# A minibinder for a GNAT family acetyltransferase from Streptococcus ferus

The starting design, a 64-residue minibinder, laid its first strand along the N-terminal strand of the target, a GNAT family acetyltransferase from Streptococcus ferus. Its second strand reached toward a target helix, and its N-terminal loop lay near a mix of charged and aromatic side chains.

Target sequence: MKIEQEVFFQEARSEDAEGFIALLHRGAEDSDFLILDQDYFAGQEAALGQVFDNSFQTSGSFYLLAKIGQKPIGALTIKADAHPRMNHIGDLFMLVAKDYWNQGIGQILLEEGIRWAEETASIRRLELTVQKRNSPAVHLYEKFGFEIEGTKQRGAKTKDGEFLDVYLMGKLID

Starting binder: MRERRDIALRIVKDEKGNRFYLLRRRNRDGERDVFAVYKNGKPYKSLEELRAEYPEVAEEVERW

All structures and effects described here are a model's predictions, plausible but untested by experiment. Each variant was compared with the parent sequence, the best design up to that point, which stayed the same unless a mutation was carried forward.

## The N-terminal loop and the second strand

Binder Arg2 to Asn was expected to make little difference. The arginine had formed a salt bridge with target Glu11, whereas the asparagine only grazed target Phe56. Binder Lys13 gained a salt bridge with target Glu4, so either the lost pairing mattered little or the new one offset it.

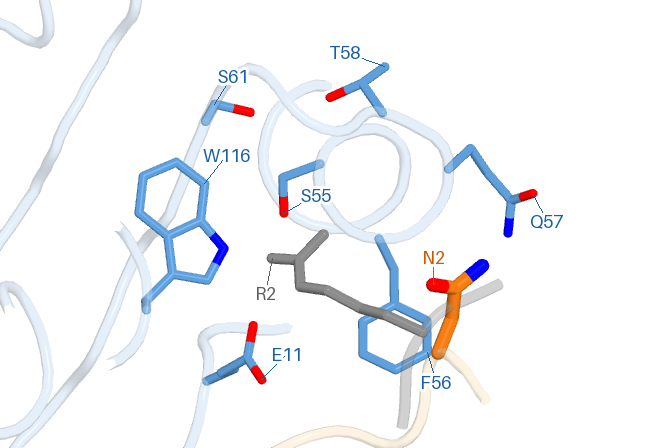
Binder Arg2 to Asn near target Glu11, Phe56 and Trp116, with the old side chain gray, the new one orange and target residues blue. Each close-up shows one of several predicted models, with close polar atoms joined by dashes; the description keeps to bonds found in a majority of the models.

On the second strand, binder Leu23 to Phe was expected to hurt. Both side chains rested against target Ile108, and binder Arg4 picked up contact with target Glu11. The contacts do not explain the setback, though the ring may have been too bulky for this spot.

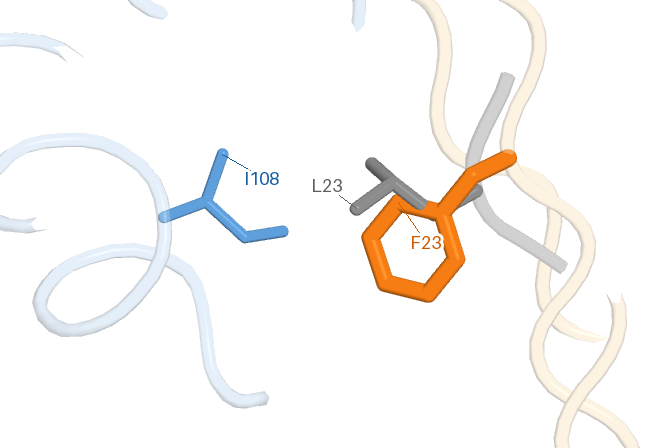
Binder Leu23 to Phe beside target Ile108.

Further along that strand, binder Arg25 to Phe was expected to help, and it entered the parent sequence. The arginine had paired with target Glu112 but also sat close to the positive charge of target Arg115. The phenylalanine made no lasting target contact. Binder Arg5 now leaned on Arg115, losing its hold on target Glu11 and Glu119. Relief of charge repulsion, or a better-supported binder strand, may have outweighed those losses.

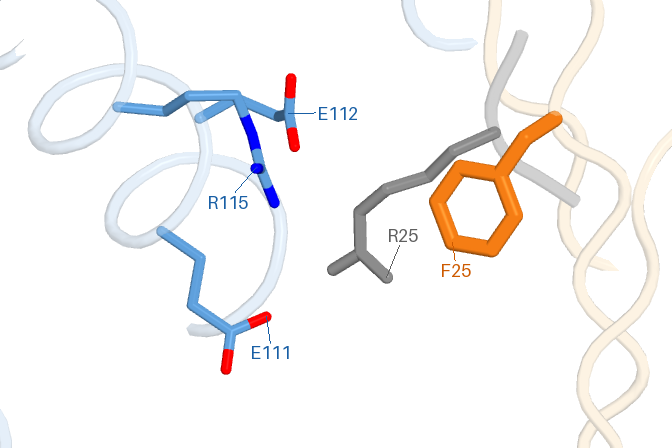
Binder Arg25 to Phe near target Glu111, Glu112 and Arg115.

## Around target Gln103, Ile108 and Glu4

Binder Ile11 to Leu, in the first strand, was expected to hurt badly. The backbone hydrogen bonds to target Glu4 and Gln5 survived, as did packing against Gln5, but contact with target Gln103 disappeared. Isoleucine branches at its beta carbon and favors strands, so the swap probably cost both local fit and strand stability.

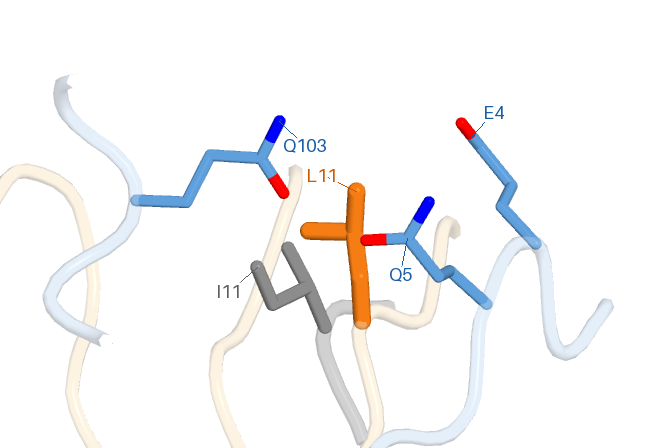
Binder Ile11 to Leu with target Glu4, Gln5 and Gln103.

No real change was expected from binder Leu23 to Ile. In this comparison either residue only brushed target Ile108. Taken with the phenylalanine variant, this suggested room for a medium aliphatic side chain, with little preference about branching.

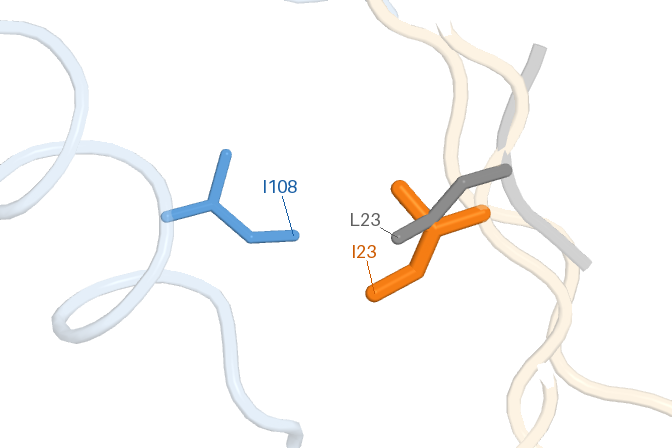
Binder Leu23 to Ile beside target Ile108.

Binder Tyr21 to Ile, also on the second strand, was expected to hurt. The tyrosine had lightly touched target Asn102 and Gln103, and the isoleucine kept only a glancing contact with Gln103. Such faint contacts are a thin explanation, but a long ring with a polar tip may suit these amides better.

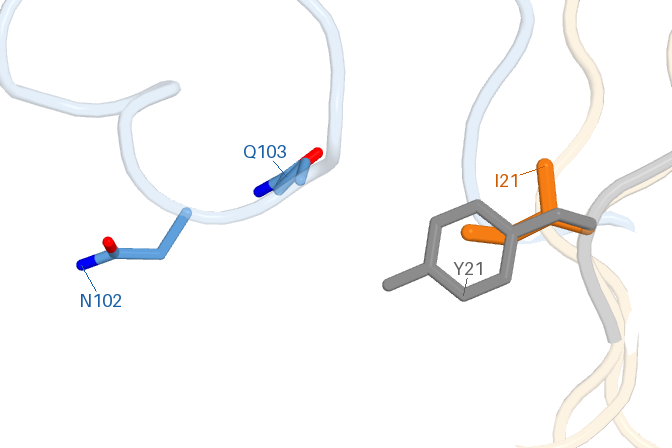
Binder Tyr21 to Ile near target Asn102 and Gln103.

Reversing a charge on the first strand, binder Lys13 to Glu, was expected to hurt. The backbone still paired with target Lys2, and the side chain still lay against target Glu4. That now put two carboxylates close together, and their repulsion was the likely cost.

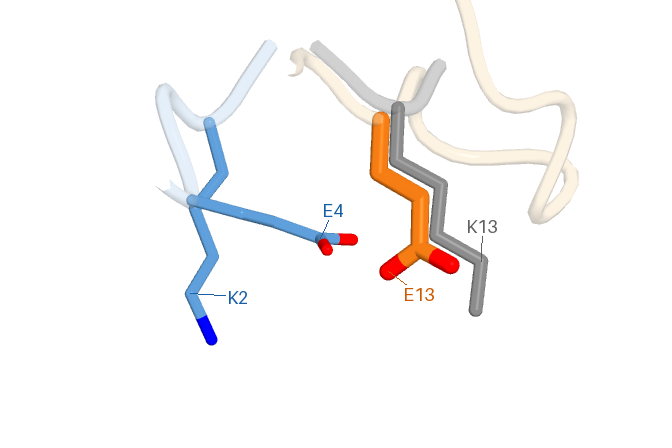
Binder Lys13 to Glu with target Lys2 and Glu4.

## The Trp116 patch and the ends of the first strand

Binder Arg2 to Tyr was expected to help greatly and was carried forward into the parent sequence. The arginine had paired with target Glu11 and touched target Trp116. The tyrosine gave up that salt bridge but nestled against target Phe62, Arg115, Trp116 and Glu119, hydrogen-bonding to Glu112 and, backbone to backbone, to Glu119.

Its neighbors joined in: binder Met1 made a backbone hydrogen bond with target Glu119, and binder Glu3 made backbone-mediated bonds to target Arg115 and Glu119. A ring with a hydroxyl suits an aromatic patch rimmed by charges, and it seemed to anchor the whole loop.

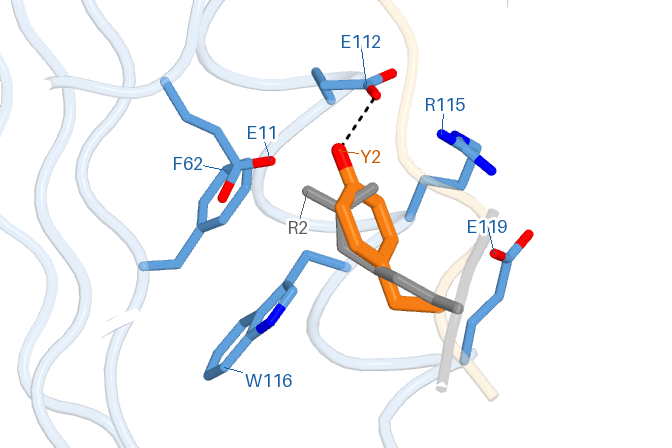
Binder Arg2 to Tyr among target Phe62, Glu112, Arg115, Trp116 and Glu119.

In the loop after the first strand, binder Glu15 to Asp was expected to be neutral. The glutamate had no persistent target contact, and the aspartate just reached target Met1, while binder Asp14 lost its contact with that methionine. Shortening an acid at the margin apparently mattered little.

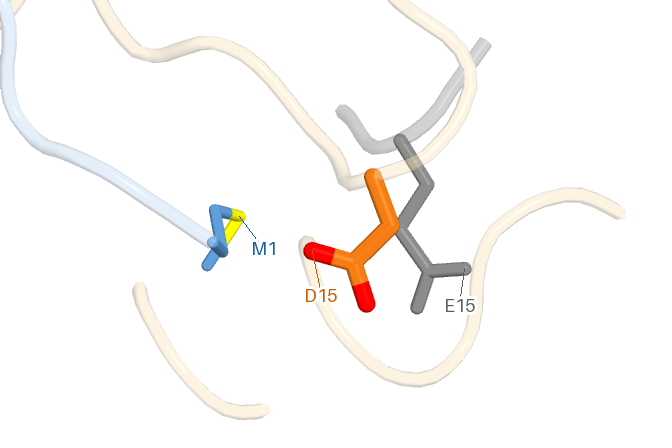
Binder Glu15 to Asp near target Met1.

Binder Tyr2 to Asn was expected to hurt severely. The asparagine held none of the tyrosine's contacts. Binder Met1 and Glu3 lost their bonds to target Glu119, and binder Arg5 stopped packing against target Glu112, although binder Arg4 gained contact with target Glu11. Asparagine had matched arginine here earlier, presumably because neither filled the patch.

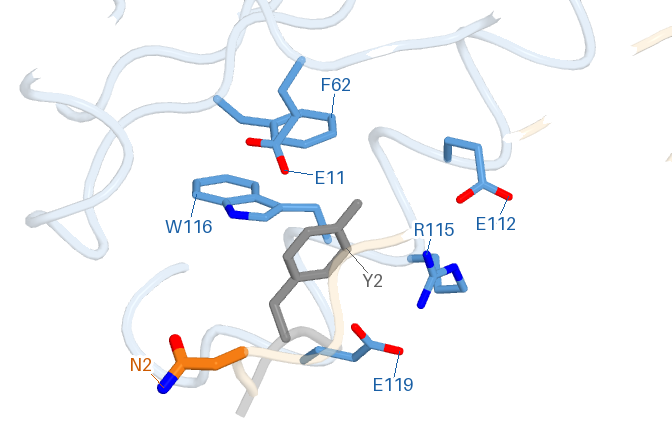
Binder Tyr2 to Asn near target Phe62, Glu112, Trp116 and Glu119.

Trimming binder Ile7 to Val was expected to leave things much as they were. Valine kept the backbone pairing with target Phe9 and the packing on Phe9 and Glu112, but fell short of target Ile108. Binder Tyr2 switched its hydrogen bond from target Glu112 to Glu11, and binder Arg5 no longer packed on Glu112. A smaller beta-branched residue seemed sufficient here.

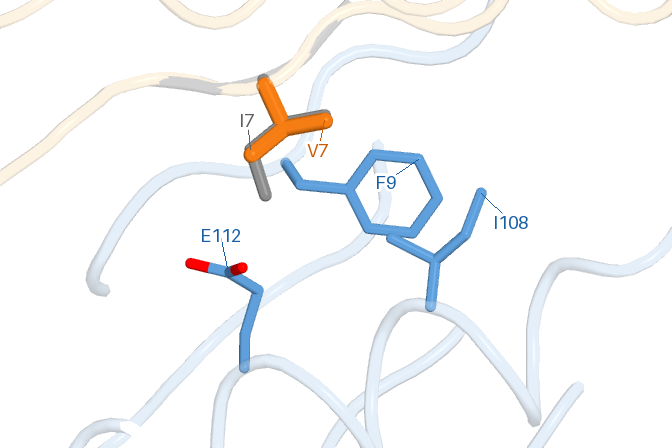
Binder Ile7 to Val with target Phe9, Ile108 and Glu112.

At the far end of the strand, binder Asp14 to Ala was expected to hurt. The aspartate had lain against target Met1, which alanine scarcely reached. Binder Glu56 and Glu60 gained contact with that methionine, and Glu60 with target Ile3. Since the position 15 variant had lost the Asp14 contact without harm, the aspartate may have mattered more for shaping the binder's adjoining turn.

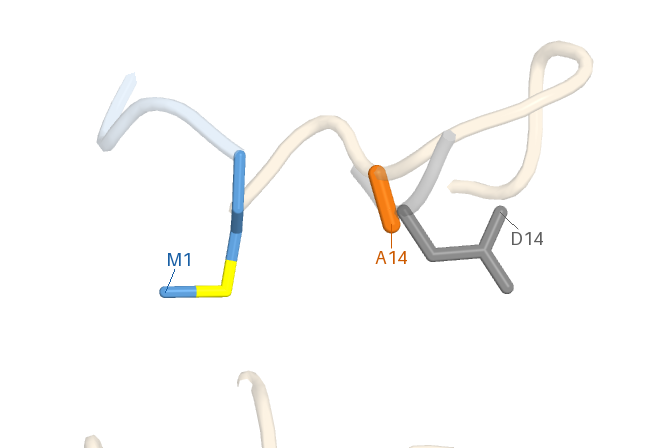
Binder Asp14 to Ala beside target Met1.

Binder Tyr2 to Leu was expected to hurt. Of the tyrosine's contacts, leucine kept only packing against target Glu119, and the bonds from binder Met1 and Glu3 to that residue vanished. The penalty was smaller than with asparagine, suggesting that hydrophobic bulk recovered something but could not replace the ring and its hydroxyl.

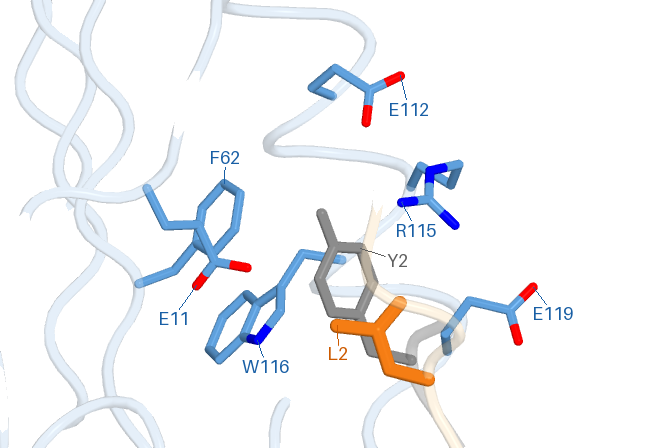
Binder Tyr2 to Leu near target Phe62, Arg115, Trp116 and Glu119.

## Side chains along the paired strands

A large setback was expected from binder Arg10 to Tyr. Arginine had packed against target Ile3 and Glu6 and formed a salt bridge with Glu6, while tyrosine merely lay against Glu6. Nearby, binder Asp14 let go of target Met1, binder Glu60 met it, and binder Trp64 reached target Ile3. The site probably needed arginine's combination of a long aliphatic stem and a positive tip.

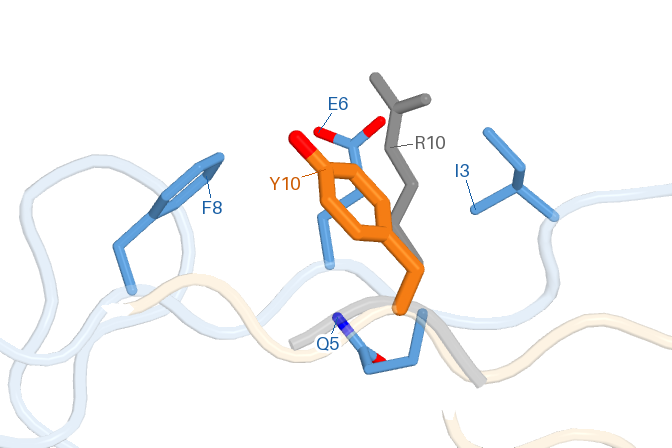
Binder Arg10 to Tyr with target Ile3, Gln5, Glu6 and Phe8.

Binder Leu9 to Ile was expected to hurt considerably. The backbone still paired with target Val7 and the side chain still met target Ile108, but its other packing partner changed from Val7 to Phe9. Binder Leu23 lost Ile108, and binder Glu56 replaced Asp14 against target Met1. Branching nearer the backbone probably disturbed this hydrophobic cluster. Position 11 had preferred the opposite isomer, so strand propensity alone could not account for both.

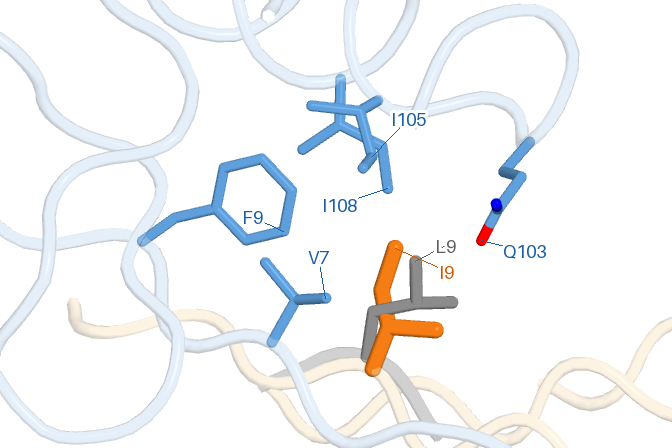
Binder Leu9 to Ile among target Val7, Phe9, Ile105 and Ile108.

Binder Lys13 to Arg was expected to make no appreciable difference. Arginine preserved the backbone pairing with target Lys2 and the packing on target Glu4, and added a salt bridge to Glu4. Either positive residue apparently served, whereas glutamate had not.

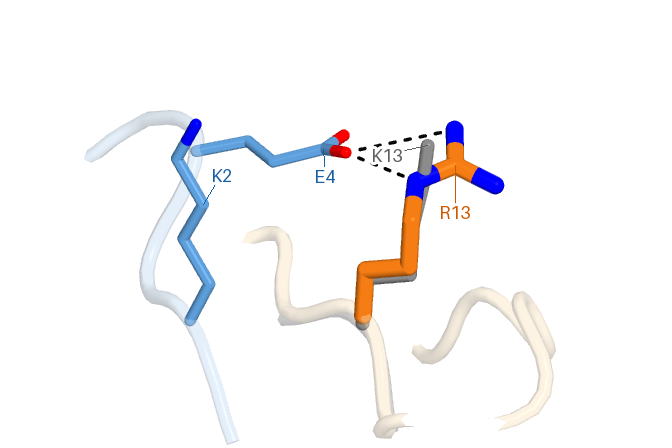
Binder Lys13 to Arg with target Lys2 and Glu4.

## What the target wants

The best design carried two mutations, Arg2 to Tyr and Arg25 to Phe. It was expected to be a large improvement on the start, and its interface was modelled with confidence.

Final binder: MYERRDIALRIVKDEKGNRFYLLRFRNRDGERDVFAVYKNGKPYKSLEELRAEYPEVAEEVERW

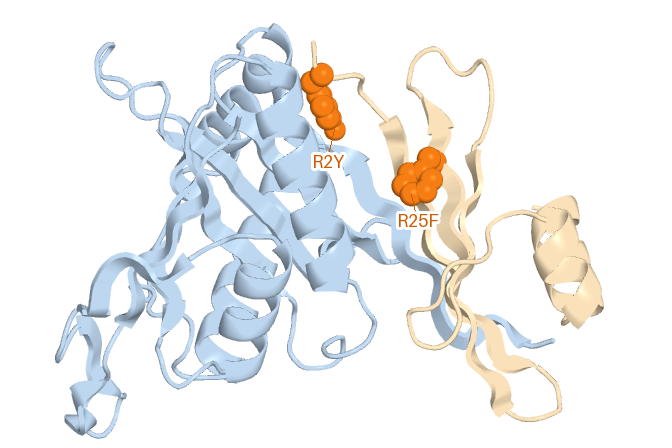
The final complex, with the target pale blue, the binder pale orange and the side chains at binder positions 2 and 25 as orange spheres.

The predictions favor a binder strand whose positions 7, 9, 11 and 13 pair with the target's backbone from Phe9 back to Lys2. Along it, they favor isoleucine or valine at 7, leucine at 9 against target Val7 and Ile108, and isoleucine at 11 against target Gln5 and Gln103. The target's acids are best met by arginine at 10, for Glu6, and lysine or arginine at 13, for Glu4.

Beyond that strand, the strongest predicted gain comes from tyrosine at binder position 2, against target Phe62, Arg115, Trp116 and Glu119. The predictions also favor keeping binder Asp14 and Tyr21, with leucine or isoleucine at 23 and phenylalanine rather than arginine at 25, near target Arg115. They argue against asparagine, leucine or arginine at 2, tyrosine at 10, an acid at 13, phenylalanine at 23, and treating leucine and isoleucine as interchangeable at 9 or 11.